The target is a bacterial short-chain dehydrogenase/reductase (SDR), and the binder is a 64-residue minibinder with three helices. The site is a mix of target loops and helices, where methionine, leucine and phenylalanine side chains lie among backbone groups and charged residues.

Target sequence: MLPRFHQKVAIVTGASSGIGRATAISLAREGARLTICADRNVQGLEETRQMISELNAECLAIQVDVRNQAAVEACVQQTLERYGTIDILVNNAGTAQFVPFPMMQNEEYDRVMDINLRGTFFFCRAVIPTMIKNDYGKIVNVTSIMGDIGAVGQSIYNASKGAAKLLTQGIAVDVTGKNINVNAVAPGMVVTNLTERMLAQEQTEKFFLERIPKRRIGAPEDVAPAILFLCSDEASYIHGTTLVVDGGMICTR

Starting binder sequence: GLKQQLEAMLEQFEELRDNNEFTPDNVFVLATILQDSDEDDYDDEARDIVDKIIEVFLEYLKQQ

Predicted complex (target, then binder):
Amino acid sequence: MLPRFHQKVAIVTGASSGIGRATAISLAREGARLTICADRNVQGLEETRQMISELNAECLAIQVDVRNQAAVEACVQQTLERYGTIDILVNNAGTAQFVPFPMMQNEEYDRVMDINLRGTFFFCRAVIPTMIKNDYGKIVNVTSIMGDIGAVGQSIYNASKGAAKLLTQGIAVDVTGKNINVNAVAPGMVVTNLTERMLAQEQTEKFFLERIPKRRIGAPEDVAPAILFLCSDEASYIHGTTLVVDGGMICTR
Amino acid sequence: GLKQQLEAMLEQFEELRDNNEFTPDNVFVLATILQDSDEDDYDDEARDIVDKIIEVFLEYLKQQ
Repeated sequence: MLPRFHQKVAIVTGASSGIGRATAISLAREGARLTICADRNVQGLEETRQMISELNAECLAIQVDVRNQAAVEACVQQTLERYGTIDILVNNAGTAQFVPFPMMQNEEYDRVMDINLRGTFFFCRAVIPTMIKNDYGKIVNVTSIMGDIGAVGQSIYNASKGAAKLLTQGIAVDVTGKNINVNAVAPGMVVTNLTERMLAQEQTEKFFLERIPKRRIGAPEDVAPAILFLCSDEASYIHGTTLVVDGGMICTR
Repeated sequence: GLKQQLEAMLEQFEELRDNNEFTPDNVFVLATILQDSDEDDYDDEARDIVDKIIEVFLEYLKQQ
């Protein structure tokens, strides 16, 4: 029996660490050929490429600022030149924010919207023509449970993740009749290299555990299986939805 | 950048603590920032600011 993603070609953005890295590695482990992207963390992106190479999977690593339309288009073209197709797109690149609303400046508004929403739009627009031509595609946009609620200092971040959720639905409708699935995954609390310091404090950990029904902090490896499922042919009747992966955190509200 | 955002958060958390208006949801915001931030921006200065933010939160919990 062939691996689930045997010879499928996947682009994963924000793949230098965290959820993007875990997703790229998991796809490769299940037979996919990868293009992985990151903007600034070139060392982390190379580490991800090496991990995929150790699985004997093909991987192209490209430095891409998702806000740059020409760079996104070049990445897609390089993927087509290398592999001949694009079957899967995982939009995971994103940025966070803390700016109290009265202090919000245009530059910070633009930064968050351009990365979290425009970058998602650019990659979707760049791959969909190929997916339509081949009558096959899987798109998963990584959003956040924070796209469904407001939080102090996060107004534009909340808006950007909420907009990405609705963009997912809009694109899903626009590919009606094609063999293309467009969905989102909304993670909750996830341990990363950057959050590890915060979560090492016993009282802080206890605080989060009390608010997460599964009584553990999520890891990138908890989110990647959901992304992979939505990228699989088993999810072919799942379209325009957002799958929340948060250990039950938001449903207690 | 990240350091500027963390400094703004520290100031906000200190004000909320001083006014007895701190809520548990403020800590989720820190987690969100760290979760979606670039590792290259997370240098020793950023780590020091995070430690200060955590201290404000721990101080709040102590007073409850």

Every structure and every shift in binding described here is computed, not measured.

The starting design is the current lead at the outset. Its second helix runs through the middle of the site, its first helix rests against target Phe98, and its third follows the target from Arg197 to Phe207.

Trial 1. As far as binding the target goes, M9Y+I54H is predicted to be neutral. In binder helix 1, Tyr9 lies against target Phe98 as the methionine does. In helix 3, His54 keeps the isoleucine's contacts with target Met198 and Gln201 and adds a hydrogen bond to Thr204. Helix 2 meanwhile gains some polar contacts and loses some packing, so the effects may cancel. Neither change is kept.

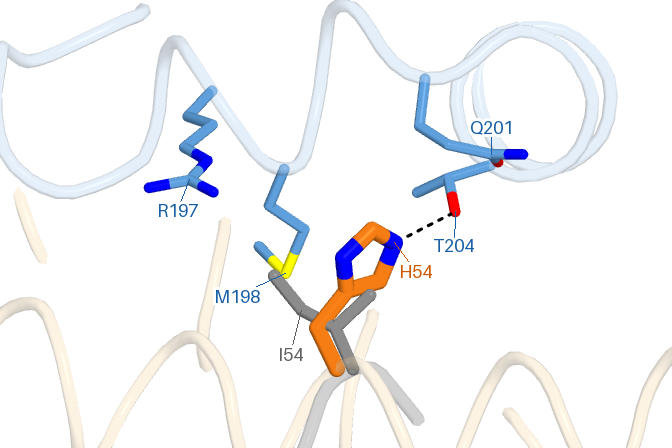
I54H beside target Met198, Gln201 and Thr204, with the old side chain in gray, the new one in orange and target residues in blue. These views use one predicted model apiece and draw its polar contacts as dashes; the discussion ignores those that don't recur across predictions.

Trial 2. The model says Q35V weakens the interface with the target. Gln35, late in binder helix 2, hydrogen-bonds to the backbone of target Gly188 and Val190. Valine is shorter and has no side-chain amide to make those bonds, which is a plausible cause, although the variant cannot be placed reliably on the target. Gln35 stays.

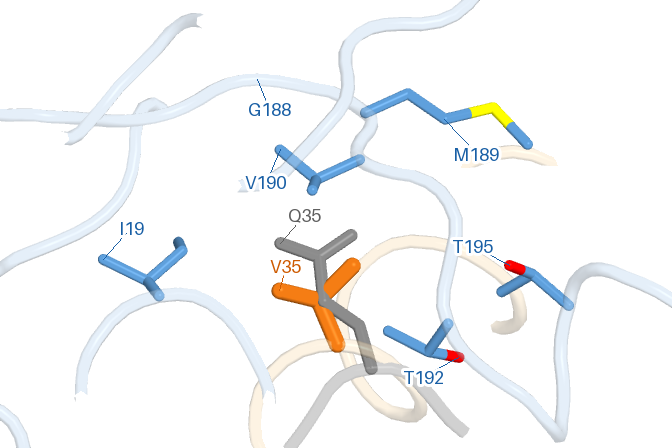
Q35V near target Gly188, Met189 and Val190.

Trial 3. If L30D+Q35F were made, predicted binding would probably be compromised. In the current lead, binder Leu30 touches target Met198 from helix 2. Aspartate would bring a charge to that nonpolar contact, while phenylalanine at position 35 would give up the glutamine's hydrogen bonds. The variant's placement is uncertain and either change could be responsible. Both are dropped.

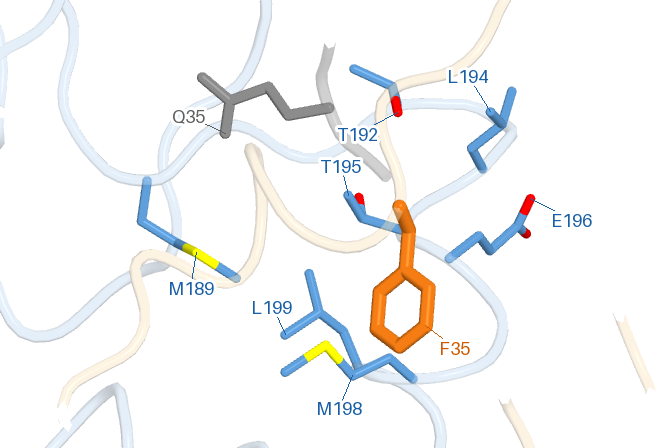
Q35F, with the variant laid onto the earlier design's pose, near target Met189, Thr192 and Thr195.

Trial 4. If the binder is given D25P+D38P, it is expected to bind the target worse. Binder Asp25 in helix 2 and Asp38 in the following loop only graze the target, so there is little direct contact to lose. Proline restricts the backbone and removes its amide hydrogen, which could disturb the helix or the loop, but no dependable structure of the complex is available to check this. The current lead stands.

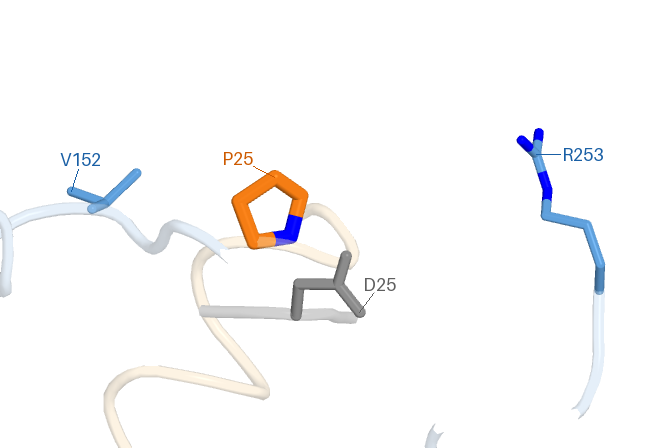
D25P with target Val152 and Arg253.

Trial 5. In the model, L30M+D38P appears to have essentially no effect on binding. Binder Met30 preserves the nonpolar contact with target Met198 and also reaches Leu194, while binder Pro38 has no lasting contact with the target. Since Pro38 is tolerated here, Pro25 becomes the likelier cause of the previous result. Neither change is carried forward.

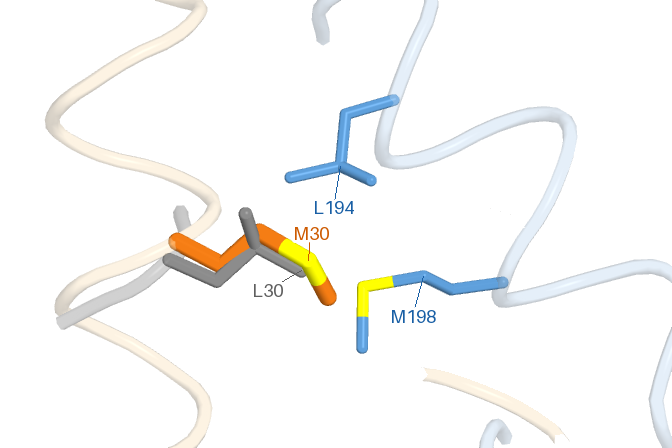
L30M beside target Leu194 and Met198.

Trial 6. For binding to the target, D36P+L58Y is computed to be detrimental. Binder Asp36, at the end of helix 2, sits against target Thr95 and Ala96 and hydrogen-bonds to Tyr157. Binder Leu58 in helix 3 meets target Gln203. Proline would remove the hydrogen bond and might distort the helix, but the variant finds no convincing position on the target, and the tyrosine's share is unknown. Both changes are discarded.

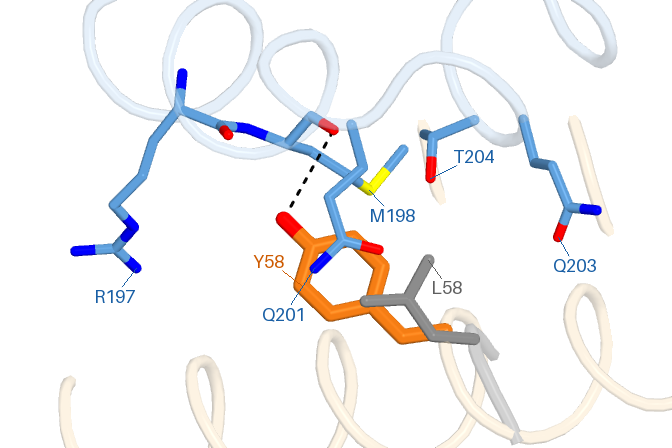
L58Y near target Gln201, Gln203 and Thr204.

Trial 7. The model says F28Y leaves the interface about as strong as before. Binder Phe28 in helix 2 lies among target Phe207, Phe208, Arg211 and Met249, and tyrosine has the same neighbors. The ring seems to do the work, with no evident benefit from the hydroxyl. The current lead keeps Phe28.

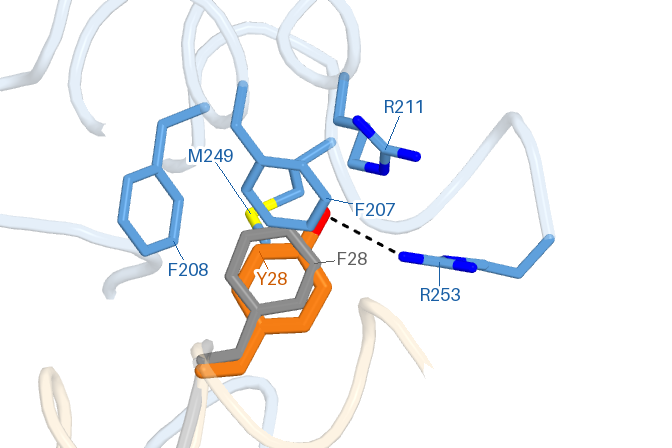
F28Y among target Phe207, Phe208, Arg211 and Met249.

Trial 8. If F28I+A31F were made, predicted binding would probably be greatly improved. Binder Ala31 in helix 2 reaches only target Met189 and Met198. The phenylalanine retains these and extends to target Val190, Thr195, Leu199, Phe208 and Ile217. Binder Ile28 covers much the same surface as the ring it replaces, trading target Arg211 for Met189. Filling a largely hydrophobic pocket that alanine leaves open is the likely explanation, though this trial does not separate the two changes. The variant becomes the current lead.

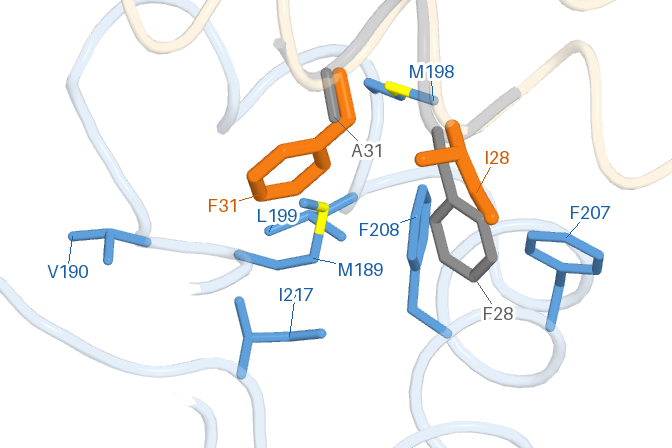
A31F and F28I with target Met189, Val190, Met198, Leu199, Phe207, Phe208 and Ile217.

Trial 9. Given T32F, the binder is predicted to bind the target better. Binder Thr32 in helix 2 touches target Gln154 and Tyr157, whereas the phenylalanine reaches a different patch, made of target Ile145, Met146, Gly188 and Met189. This is a single change, so the gain belongs to it, probably because the ring buries nonpolar surface beyond the reach of threonine. Phe32 joins the current lead.

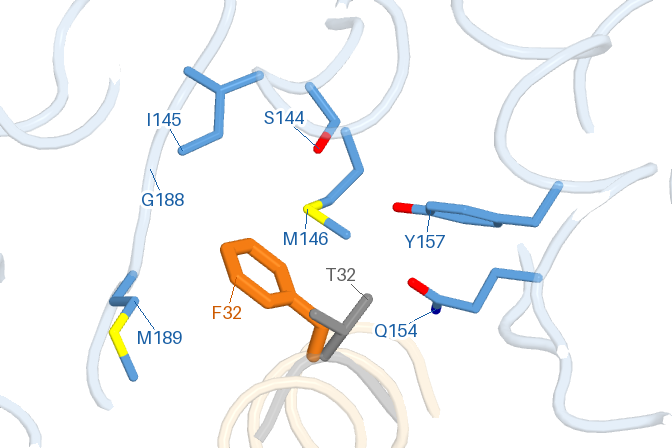
T32F among target Ile145, Met146, Gln154, Tyr157, Gly188 and Met189.

Trial 10. E39L appears to impair modelled binding. Glu39, in the binder loop after helix 2, hydrogen-bonds to target Asn41 and Asn193 in the current lead and also touches Leu194. Leucine retains only the contact with target Leu194. This position seems to need a polar group that can engage the asparagines, and Glu39 stays.

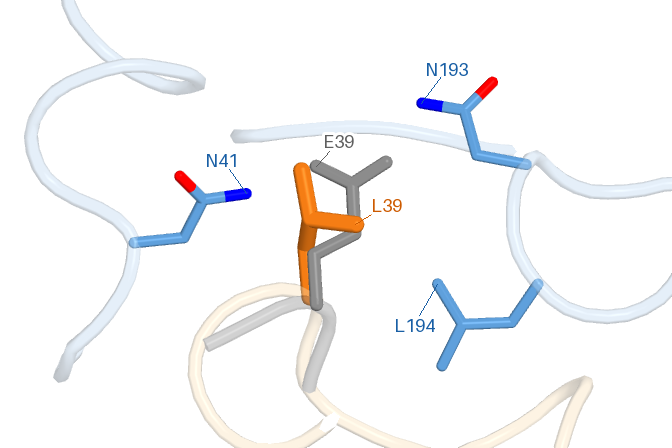
E39L beside target Asn41, Asn193 and Leu194.

Trial 11. As far as predicted binding goes, I28F+D40S+R47L is beneficial. The restored binder Phe28 adds target Met189 and Arg211 to the isoleucine's contacts. In the binder loop, Ser40 touches target Asn41 just as the aspartate does. In helix 3, binder Arg47 sits close to the like charge of target Arg197, and leucine keeps that contact without the repulsion. Fuller packing and charge relief are both reasonable explanations, but no change is isolated. All three enter the current lead.

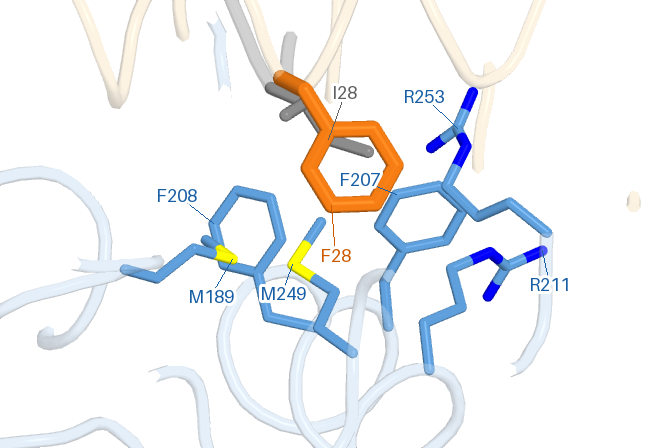
I28F among target Met189, Phe207, Phe208, Arg211 and Met249.

Trial 12. According to the model, F28Y+F31H+F32T weakens the interface. Binder Tyr28 loses target Met189. Binder His31 has the same neighbors as the phenylalanine but puts a polar ring among them. Binder Thr32 leaves the patch at target Ile145 and Met146 and returns to Gln154 and Tyr157. With F28Y neutral and T32F favorable when tried alone, losing Phe32 probably contributes, and burying histidine may add to the cost. The three phenylalanines stay.

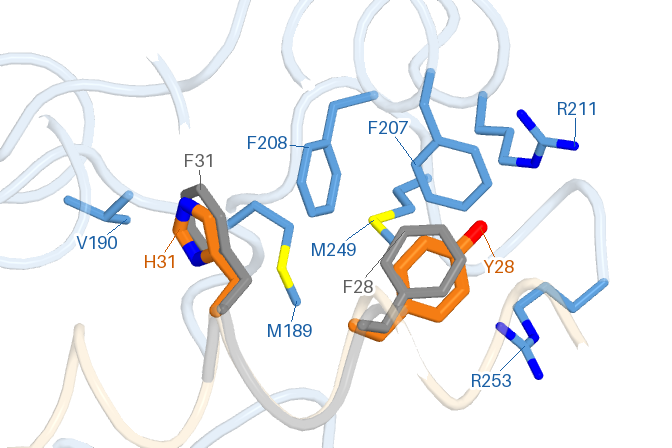
F31H and F28Y near target Met189, Val190, Phe207, Phe208 and Arg211.

Trial 13. If Q12F+I33F were made, computed binding would probably be improved. Binder Gln12 in helix 1 makes only glancing contact in the current lead, while Phe12 settles against target Phe98, Pro100 and Val152. In helix 2, binder Phe33 lies along target Ala96, Gln97 and Phe98, as the isoleucine does. Elsewhere, binder Val29 gains a backbone hydrogen bond to target Gln154, and binder Asp36 a salt bridge to target Lys161. The two rings may enclose target Phe98 more fully, although their separate contributions are unknown. Both are carried forward.

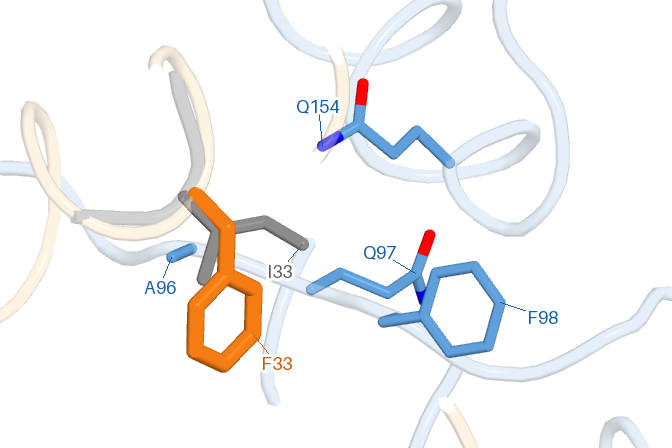
I33F beside target Ala96, Gln97, Phe98 and Gln154.

Trial 14. If the binder is given Q35H+L61M, it is expected to bind the target worse. Binder His35 touches target Val190 and Thr192 but lacks the glutamine's hydrogen bonds to the target backbone. In helix 3, binder Met61 keeps the leucine's contacts with target Gln203, Thr204 and Phe207. Position 35 is therefore the likelier cause, in line with the valine and phenylalanine variants: even a polar replacement seems unable to match glutamine's reach and geometry. Neither change is kept.

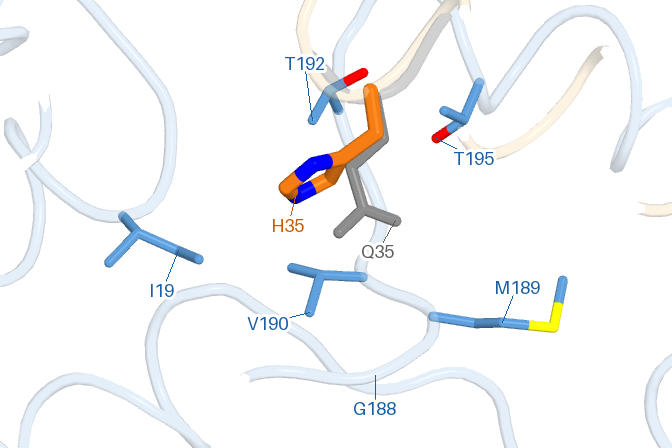
Q35H near target Gly188, Val190 and Thr192.

Trial 15. For binding to the target, F12I+V29F+L61E is predicted to be strongly detrimental. Binder Ile12 still touches target Phe98 but no longer reaches Pro100 or Val152. In helix 2, binder Phe29 adds contact with target Val152, yet the backbone hydrogen bond to target Gln154 disappears. Binder Glu61 all but loses the leucine's contacts, and the salt bridge to target Lys161 goes too. Reduced packing from both outer helices, perhaps with crowding at position 29, could explain the large drop. The current lead is unchanged.

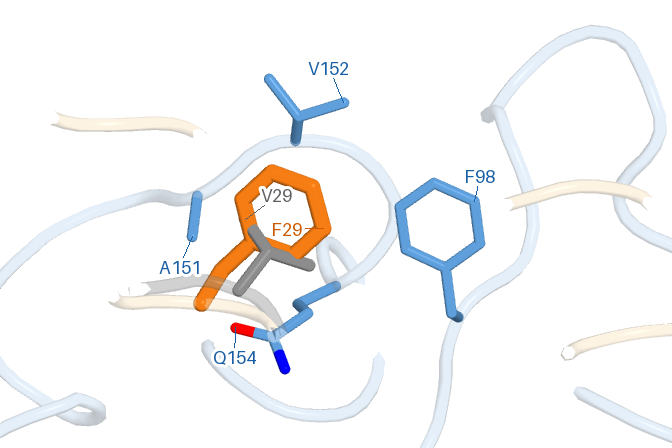
V29F among target Phe98, Ala151, Val152 and Gln154.

Trial 16. In the model, V29N+L34A appears to impair binding severely. Binder Asn29 stays against target Phe98 and hydrogen-bonds to the backbone of target Val152, but the bond to target Gln154 is lost. Binder Leu34 in helix 2 spans target Leu194, Thr195 and Met198, of which alanine reaches only Leu194. A gap in the hydrophobic packing and a polar group beside an aromatic surface may both be costly. Neither change is kept.

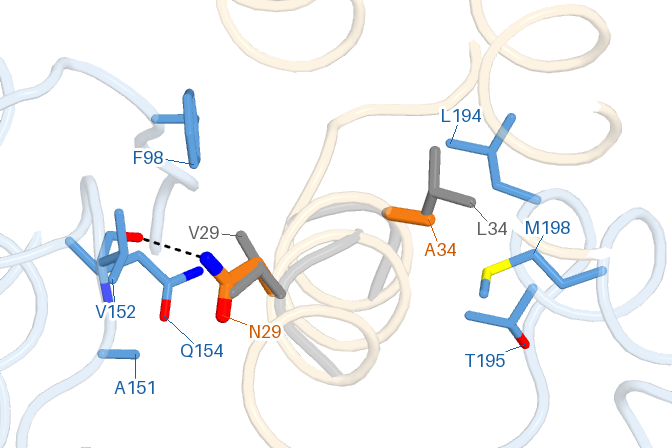
V29N and L34A with target Phe98, Val152, Gln154, Leu194, Thr195 and Met198.

The best design overall is the one from trial 13, which is predicted to bind far better than the start. It carries Q12F+A31F+T32F+I33F+D40S+R47L, with binder position 28 back at its starting phenylalanine.

Final binder sequence: GLKQQLEAMLEFFEELRDNNEFTPDNVFVLFFFLQDSDESDYDDEALDIVDKIIEVFLEYLKQQ

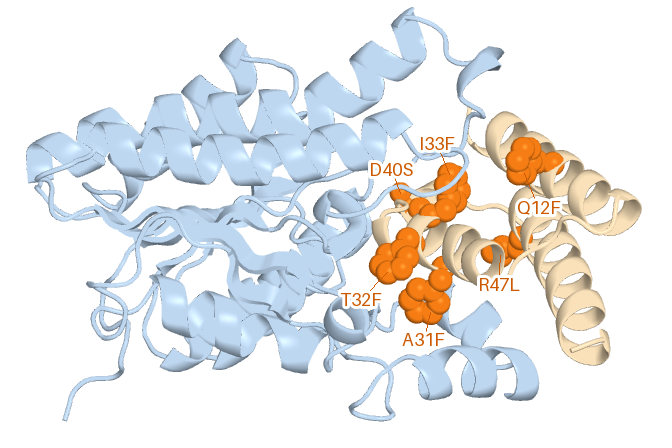
The whole final complex, with the target in pale blue, the binder in pale orange and the side chains that differ from the start as orange spheres.

Against this target, the predictions favor a binder whose second helix carries the interface with large hydrophobic side chains. Binder Phe31 fills the pocket around target Met189, Met198 and Phe208, and binder Phe32, the only gain shown by a single change, covers target Ile145 and Met146. An aromatic ring at binder position 28 and leucine at 34 extend this surface. Around target Phe98, the favored combination is binder Phe12 and Phe33 with a compact Val29. In helix 3, it includes an uncharged Leu47 opposite target Arg197 and a nonpolar Leu61.

The predictions also favor keeping specific polar contacts: binder Gln35 with the backbone of target Gly188 and Val190, binder Glu39 with target Asn193 and, less certainly, binder Asp36 with target Tyr157 and Lys161. The clearest things to avoid are nonpolar replacements for binder Gln35 and Glu39. On the weaker evidence of combined changes, the predictions also disfavor proline in helix 2, smaller side chains at binder positions 12 and 34, bulky or polar ones at 29, polar ones at 31 and 32, and negative charge at 30 or 61.